Shaping a minibinder against a BON domain-containing protein

The surface this binder covers is a sheet of strands and its neighbouring loops, where hydrophobic side chains lie alongside arginines and other polar groups. It belongs to a BON domain-containing protein from Actinoplanes missouriensis, and the binder is a helical chain of 63 residues.

Target sequence: MRLTLASIAAAGEAITGNDAEEMISSIRAAFAAESEIEHVSVRIRTGFIAVGIFTVAAETARTNSCIRGVLERLGFANYSIRNVPLPEVVLEENSR

Starting binder: MSEEEFMKELGEAMAEAIREFTYEKLSKEQRKRFISEILNNSGINYFIKRFAKDKLIEILEED

Folding the sequences together gives this model.
């Protein structure tokens, strides 16, 4: 299991209320379309948006390329990505 | 914002992301094991782990 933390600079400074909810929803939807992603967390922070992307894929370069592609398709130009290695886990098939 | 403030915000966001994942995808037993292994993993960035630690411990203490 891998967690990739993306921080999107400057995008969080002007986003409040309903615009924030729309931004979060758009980011979640764009990442949810990628088949290798198990979960996406989006949080607006002071001065940046924090995106947590959970994947089971082991290959760092491919995963980073996919994530960069999604962020760029969303129109974000100023971001950084960090890898957080996580323990292996057997995911439950029953996710209702 | 200072580097320390940024790492604090990032560590807190990481902990909340892990909370969401473990509550949504894992059983209670799997969640506790998963988070305990994170807290004991020497391979995680020290600064991120430092700022996420308190929140991760809170998740372990939840039912």
């Amino acid at each position: 299991m891998r967690l990739t933390l993306a921080s999107i600079a400057a995008a969080g400074e002007a986003i409040t209320g309903n615009d924030a909810e729309e931004m979060i929803s758009s980011i979640r939807a764009a990442f949810a379309a990628e088949s290798e992603i198990e979960h996406v967390s989006v949080r607006i922070r002071t001065g940046f948006i924090a995106v947590g992307i959970f994947t089971v894929a082991a290959e760092t370069a491919r995963t980073n390329s996919c994530i960069r592609g999604v962020l760029e398709r969303l129109g974000f130009a100023n971001y950084s990505i960090r890898n957080v290695p996580l323990p292996e886990v057997v995911l439950e098939e029953n996710s209702r | 914002m200072s580097e320390e403030e940024f790492m604090k915000e990032l560590g807190e966001a990481m902990a909340e992301a892990i909370r969401e994942f473990t509550y949504e995808k894992l059983s209670k037993e799997q969640r506790k094991r998963f988070i305990s292994e994170i807290l004991n993993n020497s391979g995680i960035n020290y600064f991120i782990k430092r700022f996420a630690k308190d929140k991760l411990i809170e998740i372990l203490e939840e039912d």

All structures and binding outcomes here are computed, and none comes from an assay. Each mutant carries swaps in the binder and is compared with the template, the best design up to that point.

Q: Which binds more strongly, the F6L, G11A, A13I mutant or the template?

A: The template is predicted to. All three swaps are in the first helix. Ile13 gains contact with the target's Arg43, Arg45, Phe48 and Ala50, but Leu6 loses the hold Phe6 has on the target's Ser7 and Phe48. Position 11 stays out of the interface. Losing the aromatic ring may outweigh the gain.

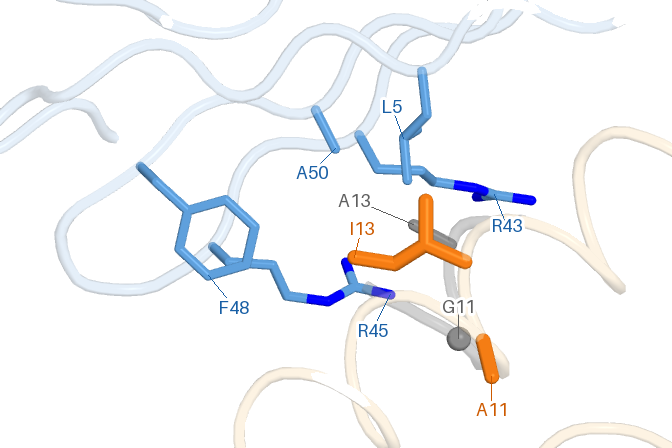
A13I and G11A near target Arg43, Arg45, Phe48 and Ala50, with old side chains gray, new ones orange and target residues blue. The close-ups each come from a single predicted structure, whose polar contacts are dashed; only those that persist from model to model count as bonds in the text.

Q: Is the F6Y, A13F mutant a tighter or looser binder than the template?

A: Tighter, by prediction, and it becomes the template. Tyr6 keeps the ring's contacts and adds a hydrogen bond to the target's Ser7. Where Ala13 hardly reaches the sheet, Phe13 spreads over target Leu5, Ser41 to Arg43, and Ala50 to Gly52. The small residues there plausibly leave room for a flat ring.

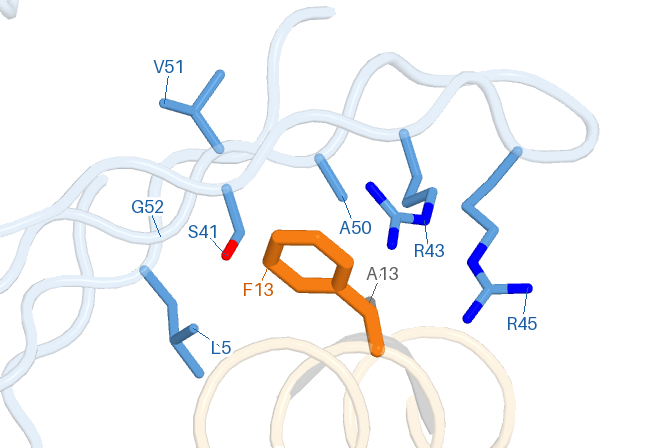
A13F with target Leu5, Ser41, Arg43, Ala50, Val51 and Gly52.

Q: What do E16G, E24W and I38K together do to binding?

A: Predicted binding falls sharply. The first helix loses Glu16's salt bridge to target Arg43 and Glu24's hydrogen bond to target His39, and glycine may also loosen that helix. In the second helix, Lys38 still meets target Leu86 and Pro87 and adds a hydrogen bond to the Pro85 backbone, evidently without compensating.

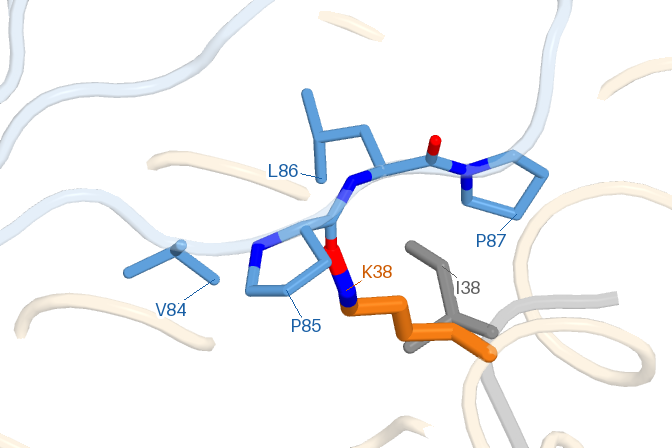
I38K beside target Pro85, Leu86 and Pro87.

Q: Consider E20M, L26Y and F34Y. Do they raise, lower or preserve binding?

A: They lower it greatly in the model. Met20 rests on target His39 but cannot reproduce Glu20's hydrogen bond to Ser41 or salt bridge to Arg43. Tyr26, in a binder loop, shifts from target Val89 to Leu91. Tyr34 hydrogen-bonds to the target's Pro87 backbone but no longer sits against Leu86. Both polar pairing and hydrophobic fit seem to suffer.

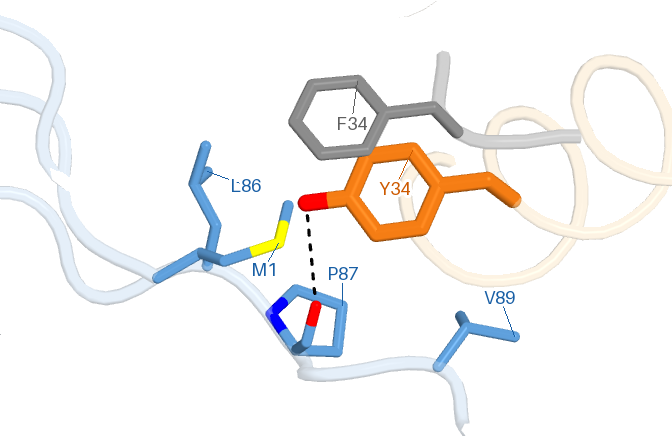
F34Y among target Met1, Leu86, Pro87 and Val89.

Q: How does the E12R, F34E, N45Q mutant rank against the template?

A: The template appears far stronger. Phe34 nestles among the target's Met1, Leu86, Pro87 and Val89, whereas Glu34 reaches only Val89. Positions 12 and 45 merely graze the target before and after, so the likeliest cost is replacing a ring with a charge in a hydrophobic patch.

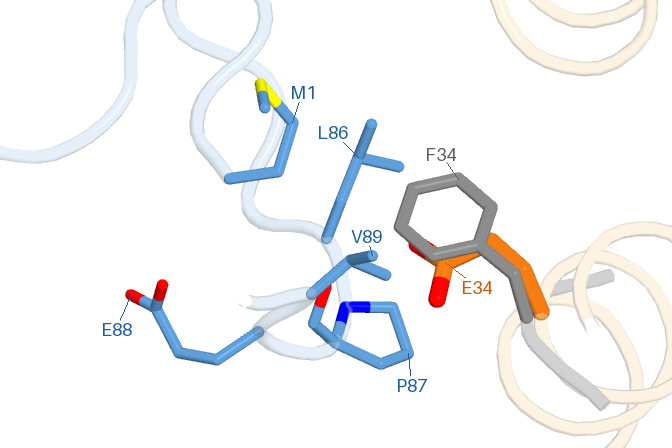
F34E with target Met1, Leu86, Pro87 and Val89.

Q: Is binding tighter or looser with E9K and K25R?

A: Neither; predicted affinity about matches the template, which is kept. Lys9 gives up Glu9's salt bridge to target Arg45 but stays against Phe48. Arg25 retains a hydrogen bond to the target's Glu38 backbone, adds a salt bridge to its side chain and touches Leu91. Loss and gain may cancel.

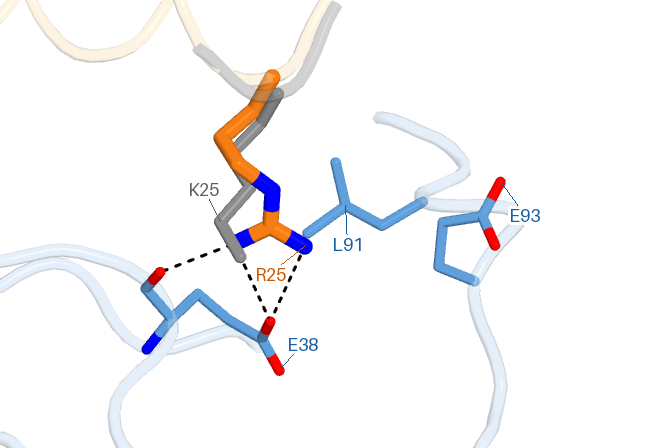
K25R near target Glu38 and Leu91.

Q: What is the consequence of L10F with E20Y?

A: Binding is expected to be much reduced. Leu10 touches target Leu5, and Phe10 extends to Ser7, Phe48 and Ala50 as well, while the binder's Tyr6 stops packing against Ser7. Tyr20 forfeits the glutamate's links to target Ser41 and Arg43. The extra hydrophobic contact apparently cannot replace them, and may itself crowd the site.

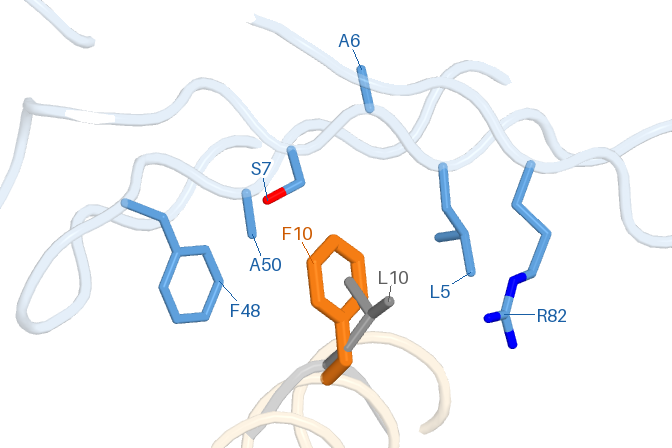
L10F with target Leu5, Ser7, Phe48 and Ala50.

Q: Do M14W, F21W and L26I raise, lower or preserve binding?

A: They lower computed binding steeply. Trp14 keeps the methionine's contacts with target Leu3, Leu5 and Val84 and adds Leu86. Trp21 meets the same target residues as Phe21, and Ile26 lets go of Val89. Elsewhere, binder Glu16 loses its salt bridge to target Arg43 and Glu9 leaves Phe48, hinting that the bulkier rings displace the first helix.

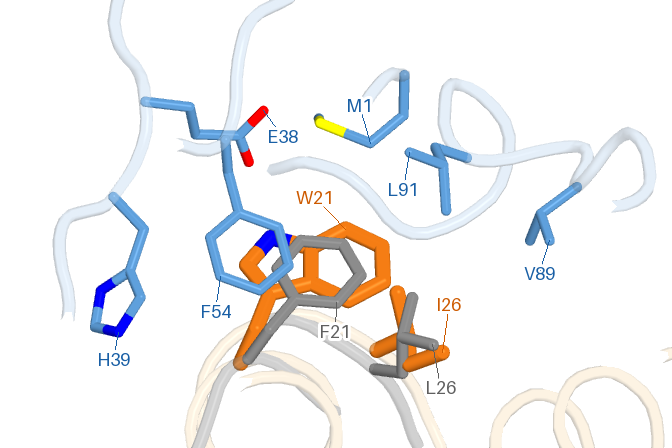
F21W and L26I with target Met1, His39, Phe54, Val89 and Leu91.

Q: Which is stronger, the M7D, E9M mutant or the template?

A: The template, according to the prediction. Asp7 loses methionine's faint contact with target Arg82, despite its complementary charge. Met9 lies against target Arg45 and Phe48 but cannot form Glu9's salt bridge. That loss could matter here because no new charge pair offsets it, unlike in the Lys9 mutant.

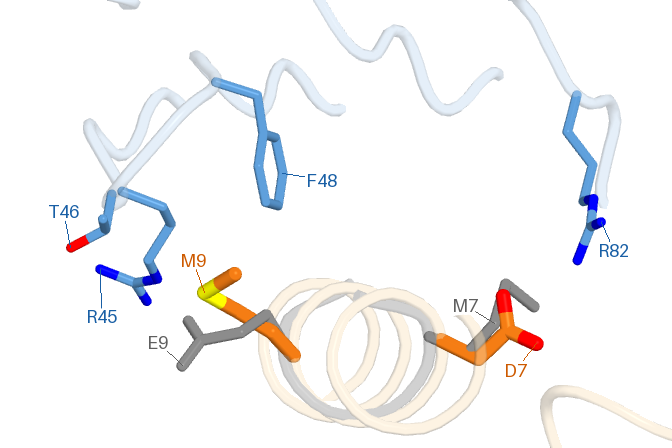
E9M and M7D near target Arg45, Phe48 and Arg82.

Q: Do L26I, Q30W and I48W make a tighter or looser binder?

A: A looser one, as modelled. Ile26 stays on target Val89 this time. Trp30 makes no lasting contact, sacrificing Gln30's hydrogen bond to the target's Val90 backbone. In the third helix, Trp48 reaches target Leu5 and Arg82 as well as the original Val84. The lost hydrogen bond is a plausible cost, though the swaps cannot be separated.

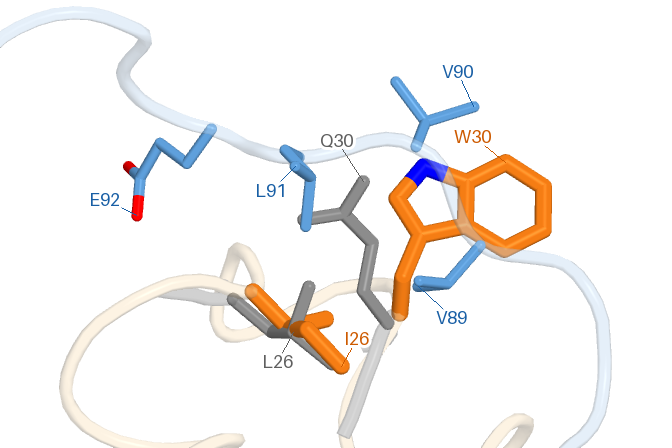
L26I and Q30W beside target Val89, Val90 and Leu91.

Q: How do L10I, F21T and E24P affect binding?

A: They reduce predicted binding heavily. Ile10 shifts from target Leu5 to Phe48. Thr21 still touches target Met1, His39 and Phe54 but, being smaller than phenylalanine, misses Leu91. Pro24 removes the hydrogen bond to His39 and may distort the end of the first helix, where neighbouring Lys25 loses its bond to the target's Glu38 backbone.

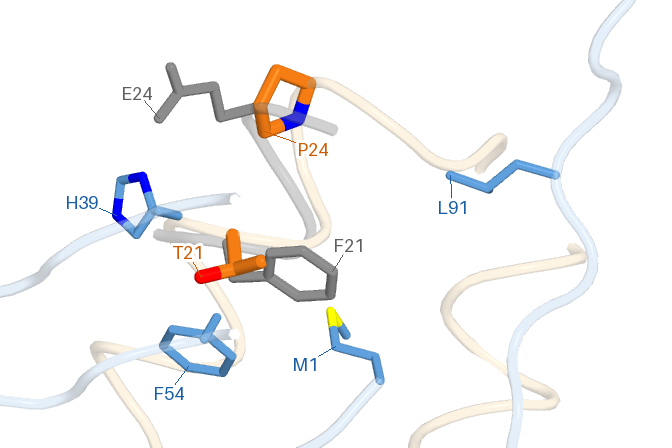
F21T and E24P with target Met1, His39, Phe54 and Leu91.

Q: Consider E20T and F34V. Does binding rise, fall or hold?

A: It falls a long way in the model. Thr20 is short and uncharged, and the links to target Ser41 and Arg43 vanish, as does binder Glu16's salt bridge to Arg43. Of Phe34's four target partners, Val34 keeps only Pro87, suggesting that this patch needs size as well as hydrophobicity.

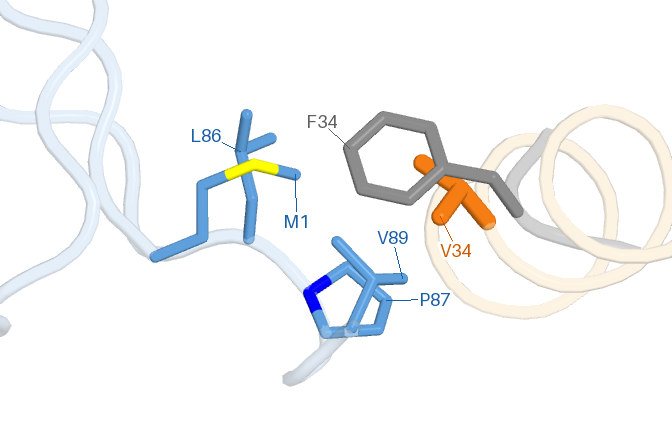
F34V among target Met1, Leu86, Pro87 and Val89.

Q: Which binds more strongly, the Y6F, E29K mutant or the template?

A: Neither; they are predicted to be roughly equivalent, and the template stays. Phe6 loses the hydrogen bond to target Ser7 but still lies against Ser7 and Phe48. Position 29 makes no stable contact either way. The hydroxyl thus seems dispensable, which points to Phe13 as the main source of the earlier gain.

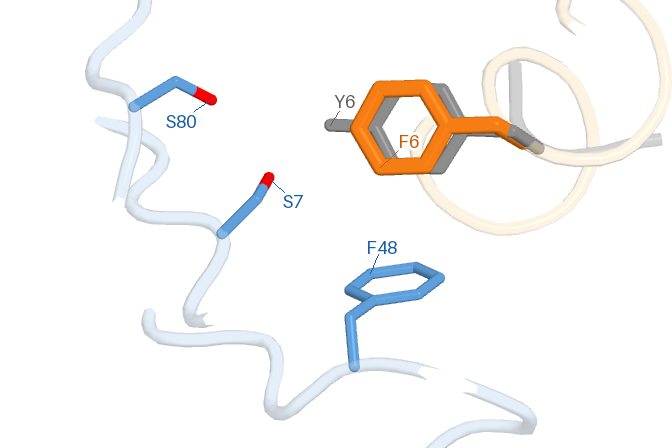
Y6F beside target Ser7 and Phe48.

Q: Is the A17P, F47L mutant tighter or looser?

A: Looser, by prediction. Pro17 trades alanine's contact with target Phe54 for Leu3, Ser41 and Gly52. Leu47, in the third helix, moves from target Leu5 to Arg82. Binder Phe13 and Met14 also lose their contacts with target Val42 and Leu3 respectively, as might happen if proline bends the first helix.

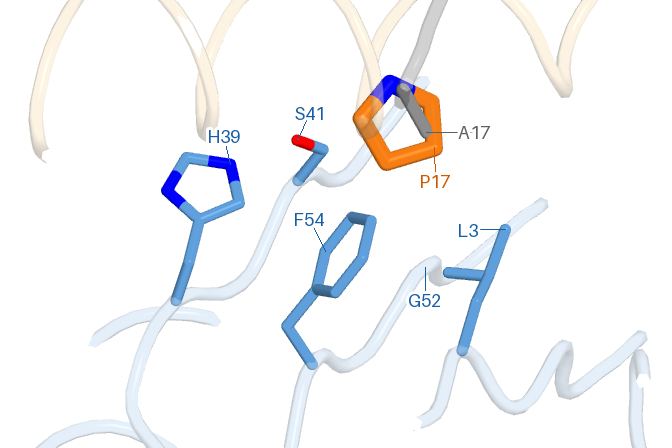
A17P with target Leu3, Ser41, Gly52 and Phe54.

Q: What do N45D, I48L and D54E do to binding?

A: They enhance predicted binding, and this mutant becomes the template. In a binder loop, Asn45 only brushes the target, whereas Asp45 forms a salt bridge with its Arg82. Leu48 shifts from target Val84 to Leu5, while binder Ile44 settles on Val84 and Pro85. Position 54 remains off the interface. The new charge pair and the repacking may both contribute.

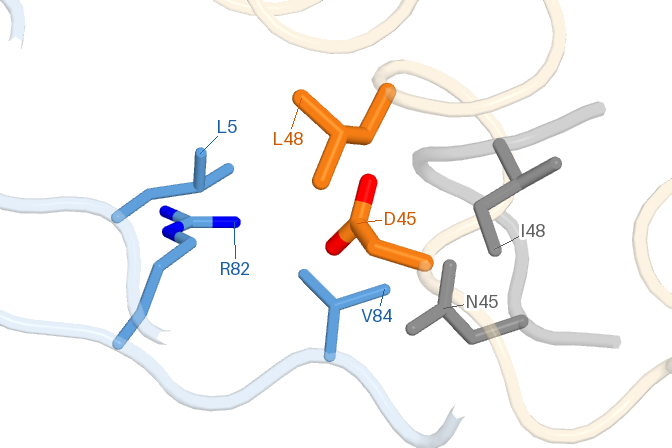
I48L and N45D with target Leu5, Arg82 and Val84, the old binder laid onto the new pose.

Q: Do F13L, E20N and E37I raise, lower or preserve binding?

A: They lower predicted binding substantially. Leu13 covers less of the sheet than the ring, missing target Leu5, Val42 and Gly52. Asn20 keeps a hydrogen bond to target Ser41 but loses the one to His39 and the salt bridge to Arg43. Ile37 touches target Pro87 just as Glu37 does, so the first two swaps are the likelier causes.

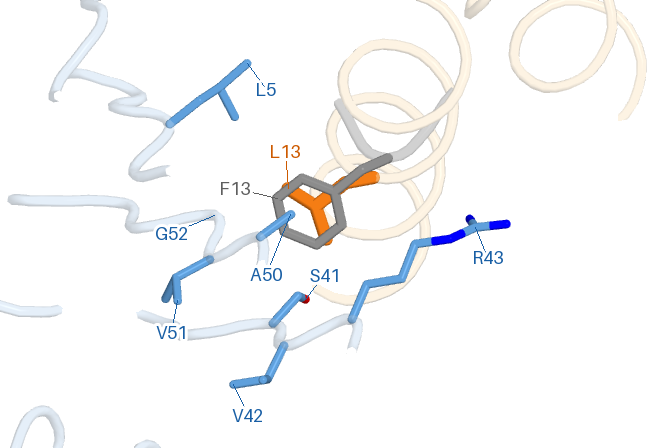
F13L with target Leu5, Val42, Arg43, Ala50 and Gly52.

Q: Which design is best overall?

A: The one carrying F6Y, A13F, N45D, I48L and D54E. It is predicted to bind far better than the starting design, and its interface is modelled with confidence.

Final binder: MSEEEYMKELGEFMAEAIREFTYEKLSKEQRKRFISEILNNSGIDYFLKRFAKEKLIEILEED

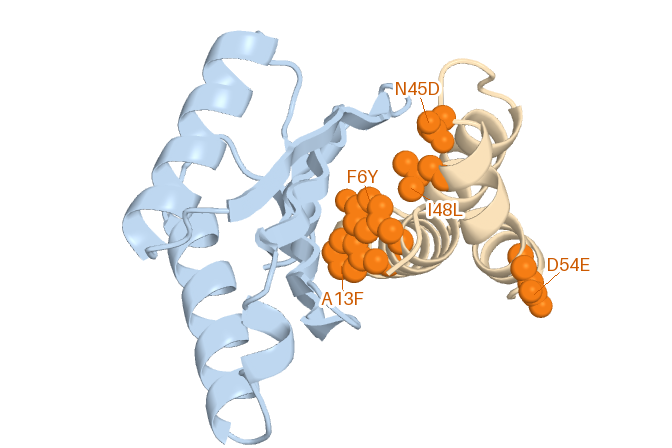
The final complex, target pale blue and binder pale orange, with side chains that differ from the start as orange spheres.

Q: What does this target want from a binder?

A: The predictions favor aromatic rings at well-fitted sites: phenylalanine at binder position 13 over target Ala50 to Gly52, at 21 against Phe54 and Leu91, and at 34 among Met1, Leu86, Pro87 and Val89. Either tyrosine or phenylalanine suits position 6, beside target Phe48. Binder Leu10, Met14, Ile18 and Leu48 provide hydrophobic cover for target Leu3 and Leu5.

They also favor acids facing the target's arginines, notably Glu20 and Glu16 at Arg43 and Asp45 at Arg82. Every mutant lacking Glu20 fares far worse in the model, although each carries other swaps too. Hydrogen bonds from binder Glu24 to target His39, and from Gln30 to the Val90 backbone, look worth keeping.

With the same caution about combined swaps, the predictions argue against proline or glycine in the first helix, smaller or more polar residues at 34, and extra bulk at already packed positions such as 14 and 21.